The target was Protein yippee-like, from Bilateria.

Target sequence: MGRLFLEHLGGTRLFSCTNCDVFLTNRSELVSTRFTGATGRAFLFNKVVNLDFGEVQDRIMLTGRHMVRDVSCKKCKVKLGWMYEFATDESQRYKEGRVILERALITESEGFPENVVKNQETDTSPAVSSH

Starting minibinder sequence: GKKSFEEQLMEIIKQALQFMKHYDFAFLKMNNPERRKKFEKVKQRMIRMYKKKLIKLIKKYLQSQ

All structures and outcomes here were computed, and none was confirmed by experiment.

## Trial 1: positions 19 and 30

Our model suggested that swapping F to T at position 19 and M to F at position 30 of the binder hindered recognition of the target. F19, in the first helix, had rested on target M67, and M30, in the loop, on target F86. The variant could not be placed reliably, and the two swaps could not be judged separately. The starting design remained the parent, the best design so far and the base for the next trial.

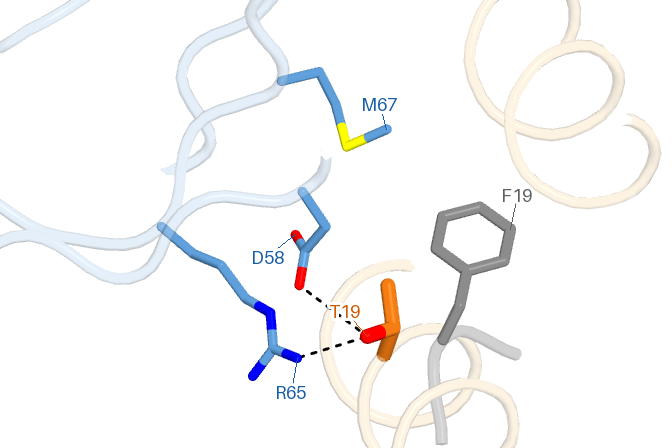
F to T at position 19, with the old side chain in gray, the new one in orange and target D58, R65 and M67 in blue. The close-ups each come from a single predicted structure, whose polar contacts are dashed; the discussion ignores those that don't recur across predictions.

## Trial 2: position 45

For R to Y at position 45, the prediction was unfavorable. In the binder's second helix, R45 had formed a salt bridge with target E85 while lying near the like charge of target R69. No dependable pose emerged with tyrosine, whose rigid ring may have fitted this site poorly. The swap was dropped.

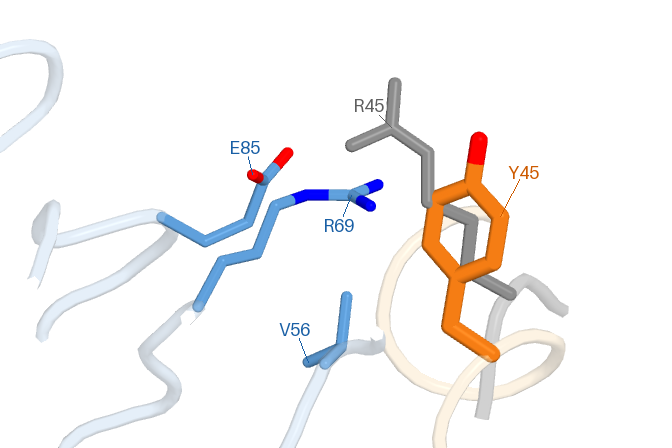
R to Y at position 45, with target V56, R69 and E85.

## Trial 3: position 46

With M to V at position 46, the binder was predicted to bind more tightly. Methionine had stretched across target V56, Q57 and D58, whereas valine sat against target V56 and M67. Elsewhere, binder R45 reached target V56, binder M49 met target Q57, and binder Y50 gained a hydrogen bond to target D58. The shorter hydrophobic side chain may have let the helix settle more snugly. This variant became the parent.

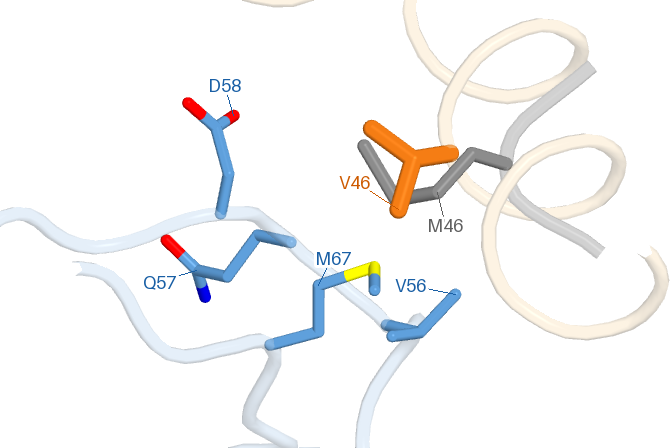
M to V at position 46, with target V56, Q57, D58 and M67.

## Trial 4: positions 23 and 43

The model indicated that Y to H at position 23 with K to Q at position 43 impaired recognition. Position 23 had no stable target contact with either residue, and position 43 only grazed target M67 before and after. Binder A26 lost its contact with target T88, but the swapped residues' own contacts did not explain the decline. The parent was kept.

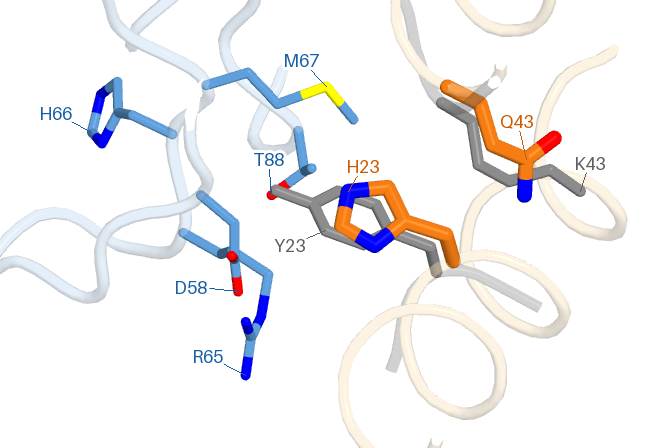
Y to H at position 23 and K to Q at position 43, with target D58, R65, H66, M67 and T88.

## Trial 5: positions 46 and 50

The computed effect of V to L at position 46 plus Y to W at position 50 was unfavorable. Leucine kept target V56 but touched target Q57 in place of M67. Tryptophan lost the tyrosine's hydrogen bond to target D58 and found no lasting partner, while binder M49 parted from target Q57. Added bulk or the missing bond could have been responsible. Neither swap was kept.

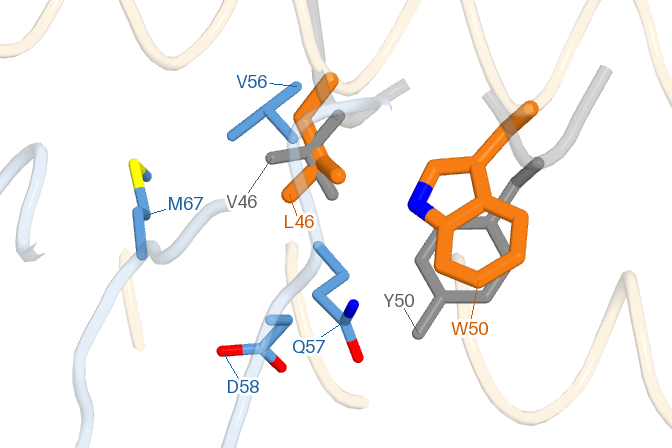
V to L at position 46 and Y to W at position 50, with target V56, Q57, D58 and M67.

## Trial 6: positions 22 and 35

After H to F at position 22 and R to D at position 35, the binder was expected to bind far more loosely. H22 had hydrogen-bonded to target R65. R35 had lain against target F86 and R93, bonded to the backbone of target A87, and formed salt bridges with target E90 and E96. Aspartate would plausibly repel those glutamates, although the variant's pose was too uncertain to show this. The parent stood.

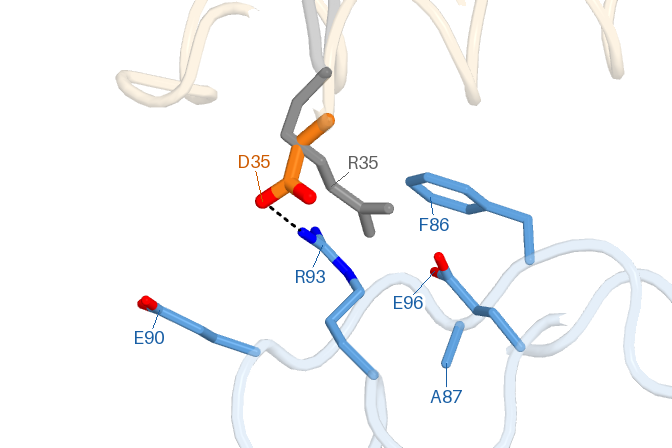
R to D at position 35, with target F86, A87, E90, R93 and E96.

## Trial 7: positions 22 and 26

Our model suggested that H to F at position 22 with A to M at position 26 greatly enhanced recognition. F22 gave up the hydrogen bond to target R65 but packed against both R65 and T88, while M26 only brushed T88, where alanine had rested. Binder F39 also reached target T88, and binder V42 left target E85.

The phenyl ring may have suited the nonpolar parts of the target's arginine and threonine, though neither swap was tested alone. Its presence here also pointed to aspartate as the likelier problem in trial 6. Both swaps entered the parent.

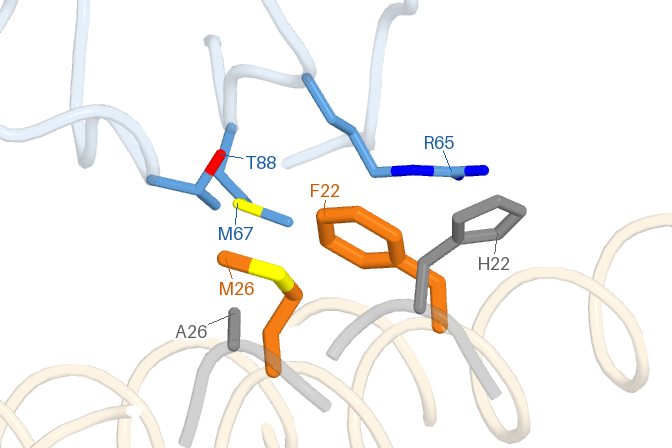
H to F at position 22 and A to M at position 26, with target R65, M67 and T88.

## Trial 8: positions 22 and 46

For F to K at position 22 and V to L at position 46, the prediction was strongly unfavorable. In the parent, F22 lay on target R65 and T88, and V46 on target V56 and Q57. The variant had no trustworthy pose. Lysine may have been repelled by target R65, and leucine may have crowded its site. Both swaps were discarded.

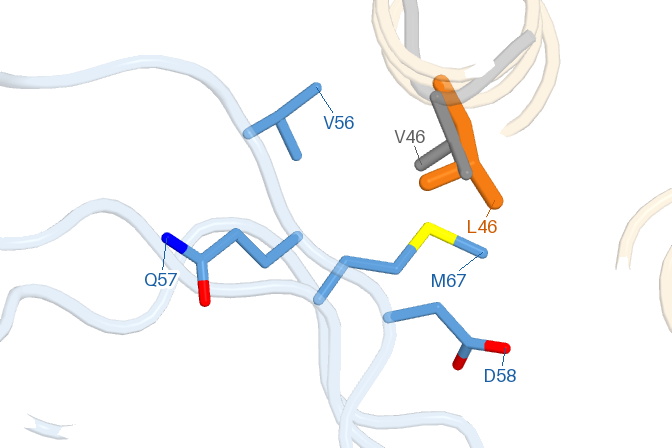
V to L at position 46, with target V56, Q57, D58 and M67.

## Trial 9: position 45

With R to K at position 45, the binder was predicted to bind about as before. Lysine preserved the contact with target V56 and the salt bridge to target E85. It no longer packed against E85 or placed its charge near target R69, so a small loss and a small gain may have cancelled. The parent retained arginine.

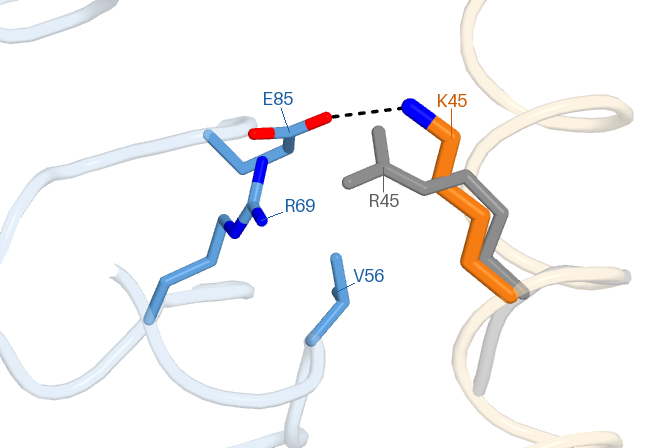
R to K at position 45, with target V56, R69 and E85.

## Trial 10: positions 22 and 46

The model indicated that F to Q at position 22 with V to E at position 46 severely hindered recognition. Polar side chains replaced the ring on target R65 and T88 and the valine on target V56 and Q57. No reliable complex was obtained, but lost hydrophobic packing and a new negative charge near target D58 were plausible causes. The parent was unchanged.

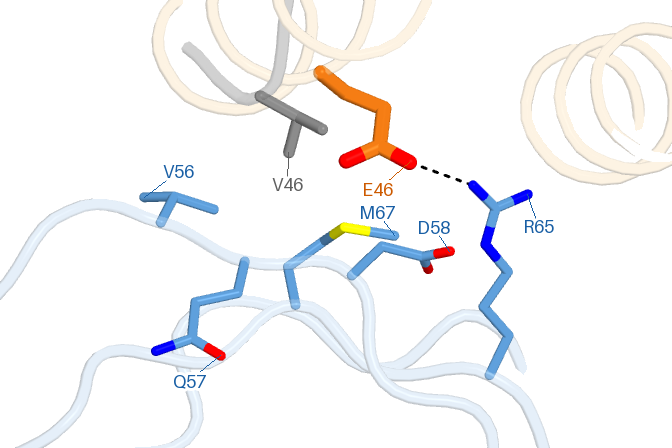
V to E at position 46, with target V56, Q57, D58, R65 and M67.

## Trial 11: positions 45 and 49

The computed effect of R to L at position 45 plus M to N at position 49 was favorable. Leucine stayed on target V56, shedding both the salt bridge to target E85 and the like charge near target R69. Position 49 shifted from target Q57 to E55, and binder V46 gained target D58. Reduced repulsion or a better polar match with E55 may have helped, but their shares could not be separated. This variant became the parent.

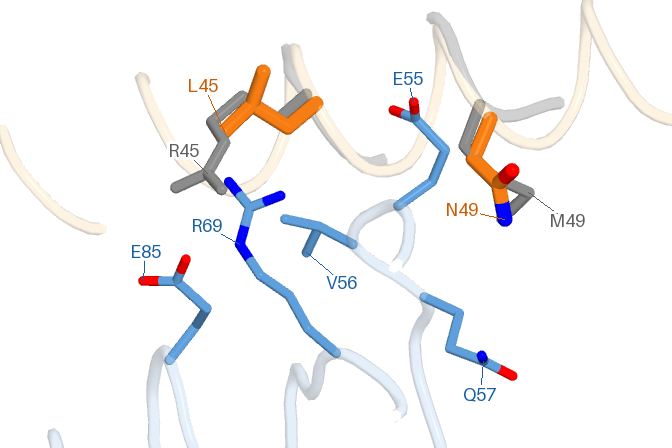
R to L at position 45 and M to N at position 49, with target E55, V56, Q57, R69 and E85.

## Trial 12: positions 25 and 43

After F to E at position 25 and K to G at position 43, modelled binding stayed about the same. Neither original residue had held a stable target contact. E25 made none either, and G43 only skimmed target M67. Binder N49 gained a hydrogen bond to the backbone of target V56, perhaps offsetting the separation of binder F39 from target T88. The swaps were not carried forward.

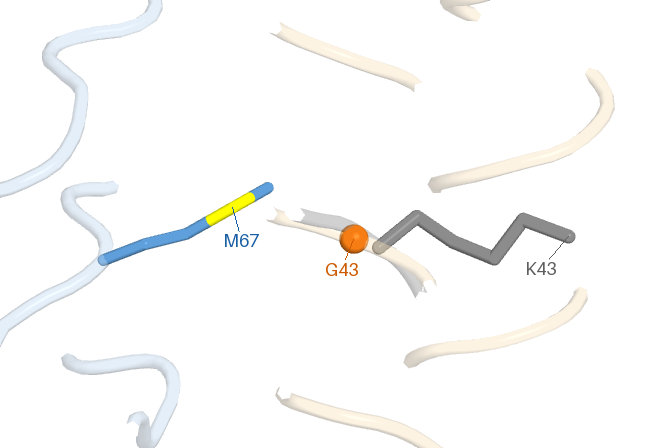
K to G at position 43, with target M67.

## Trial 13: positions 19 and 22

Our model suggested that F to V at both positions 19 and 22 had little effect on recognition. V19 kept target D58 but lost M67, and V22 kept target R65 but lost T88. Binder F39 also left target T88, and binder V46 left target Q57 and D58. Binder Y23 may have compensated, settling against target D58 and M67 and hydrogen-bonding to D58. The parent kept both phenylalanines.

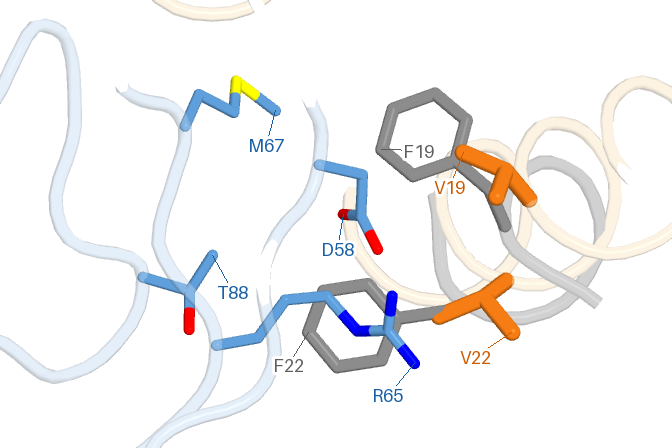
F to V at positions 19 and 22, with target D58, R65, M67 and T88.

## Trial 14: positions 26 and 34

For M to E at position 26 and E to A at position 34, the prediction was essentially neutral. E26 leaned on target T88, which methionine had only grazed, and position 34 had no consistent partner either way. Binder F22 gained target M67 while binder V46 lost target D58. Methionine at position 26 therefore seemed dispensable, but the parent stayed as it was.

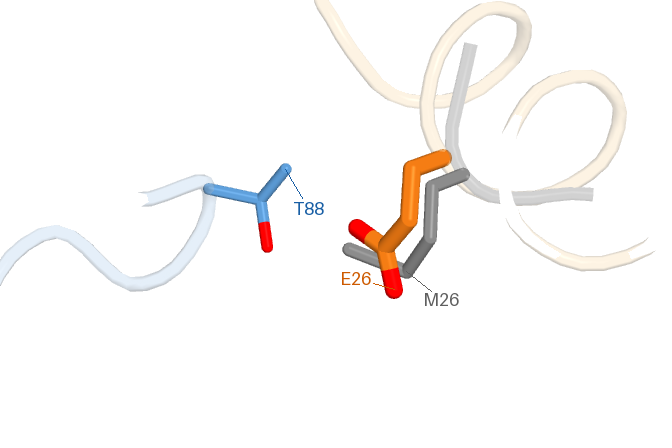
M to E at position 26, with target T88.

## Trial 15: position 63

With Q to A at position 63, the binder was expected to bind much as before. This position lay near the end of the second helix, and neither side chain engaged the target steadily, which probably explained the indifference. The swap was not retained.

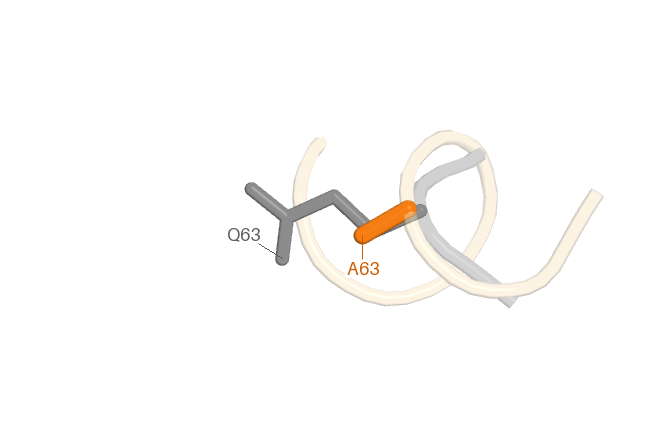
Q to A at position 63, with no target residue near enough to draw.

## Trial 16: positions 42 and 45

The model indicated that V to L at position 42 with L to A at position 45 greatly impaired recognition. L42 kept target M67 and F86 and added V56 and E85, while A45 still touched target V56. Binder K38 gained a hydrogen bond to the backbone of target E85, and binder F39 lost target T88. These contacts did not account for so large a decline, though leucine may have overfilled its site while alanine covered less surface. The parent stood.

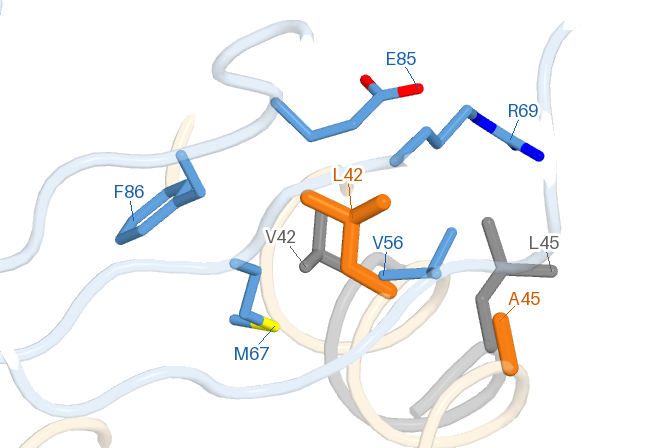
V to L at position 42 and L to A at position 45, with target V56, M67, R69, E85 and F86.

## Trial 17: positions 35 and 38

The computed effect of R to W at position 35 plus K to I at position 38 was strongly unfavorable. Both original residues had rested on target F86 and paired with target E96, with R35 also engaging target E90 and the A87 backbone. The variant could not be positioned with confidence, possibly because uncharged side chains could not replace those salt bridges. Neither swap was kept.

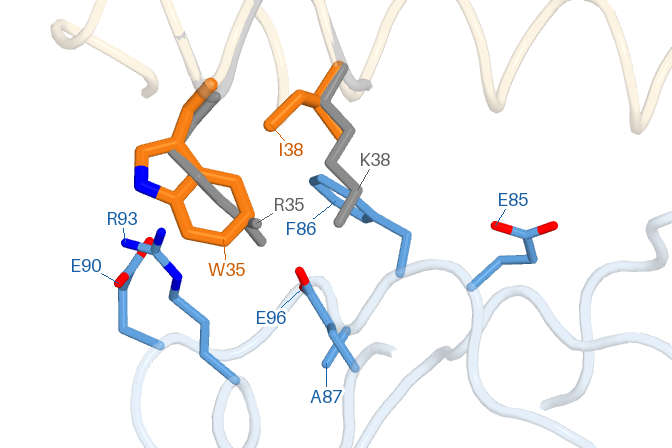
R to W at position 35 and K to I at position 38, laid onto the parent's pose, with target E85, F86, A87, E90, R93 and E96.

## Trial 18: position 42

After V to H at position 42, the binder was predicted to bind far more loosely. Histidine retained target M67 and F86 and added packing and a hydrogen bond with target E85, but binder F39 came off target T88. A larger, polar ring probably fitted poorly against two hydrophobic residues, consistent with the size limit suspected for leucine. Valine stayed in the parent.

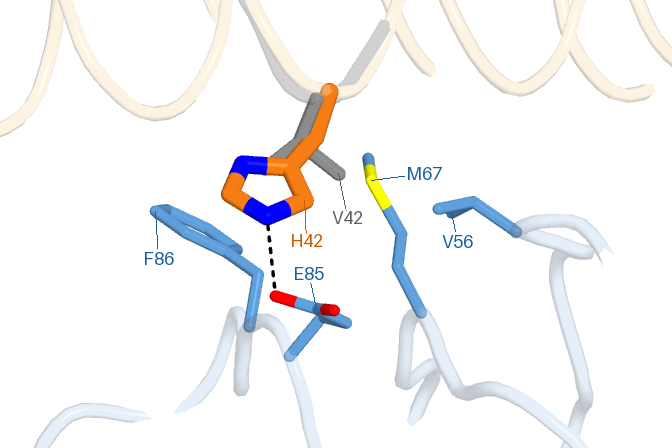
V to H at position 42, with target V56, M67, E85 and F86.

## Trial 19: positions 35 and 49

Our model suggested that R to L at position 35 with N to K at position 49 severely hindered recognition. Leucine could not reproduce the arginine's bonds to target A87, E90 and E96. Lysine might in principle have suited target E55, the partner of N49, so position 35 was the likelier cause. With two swaps and no dependable pose, this remained an inference. The parent was kept.

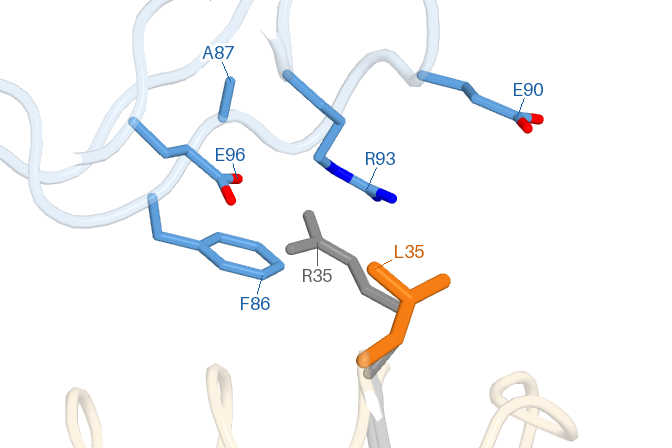
R to L at position 35, with target F86, A87, E90, R93 and E96.

## The final design

The best design came from trial 11 and was predicted to bind far better than the start. It carried H to F at position 22, A to M at position 26, R to L at position 45, M to V at position 46 and M to N at position 49, and its interface was modelled with confidence.

Final sequence: GKKSFEEQLMEIIKQALQFMKFYDFMFLKMNNPERRKKFEKVKQLVIRNYKKKLIKLIKKYLQSQ

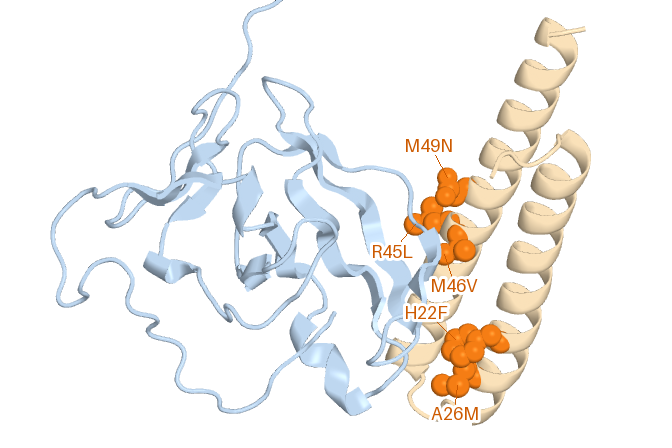
The final complex, with the target in pale blue, the binder in pale orange and side chains that differ from the start as orange spheres.

## What the target wanted

The predictions favored long, positive side chains at binder positions 35 and 38, lying across target F86 and reaching target E96 and, for R35, E90. They also favored compact hydrophobic residues mid-helix: valine at 42 against target M67 and F86, beside binder F39, and valine at 46 against target V56, Q57 and D58.

Further along the binder, leucine at 45 on target V56 did well together with asparagine at 49 on target E55. Binder Y50 supplied a hydrogen bond to target D58, and binder K52 a salt bridge to target E55. Hydrophobic residues suited positions 19 and 22, facing target D58 and R65, with phenylalanine and valine pairs faring alike. Binder positions 25, 26, 34 and 63 tolerated the swaps tried.

The predictions argued against histidine at 42 and tyrosine at 45. On the less direct evidence of paired swaps, they also argued against replacing R35, putting leucine at 42 or 46, and placing lysine or glutamine at 22 or a negative charge at 46.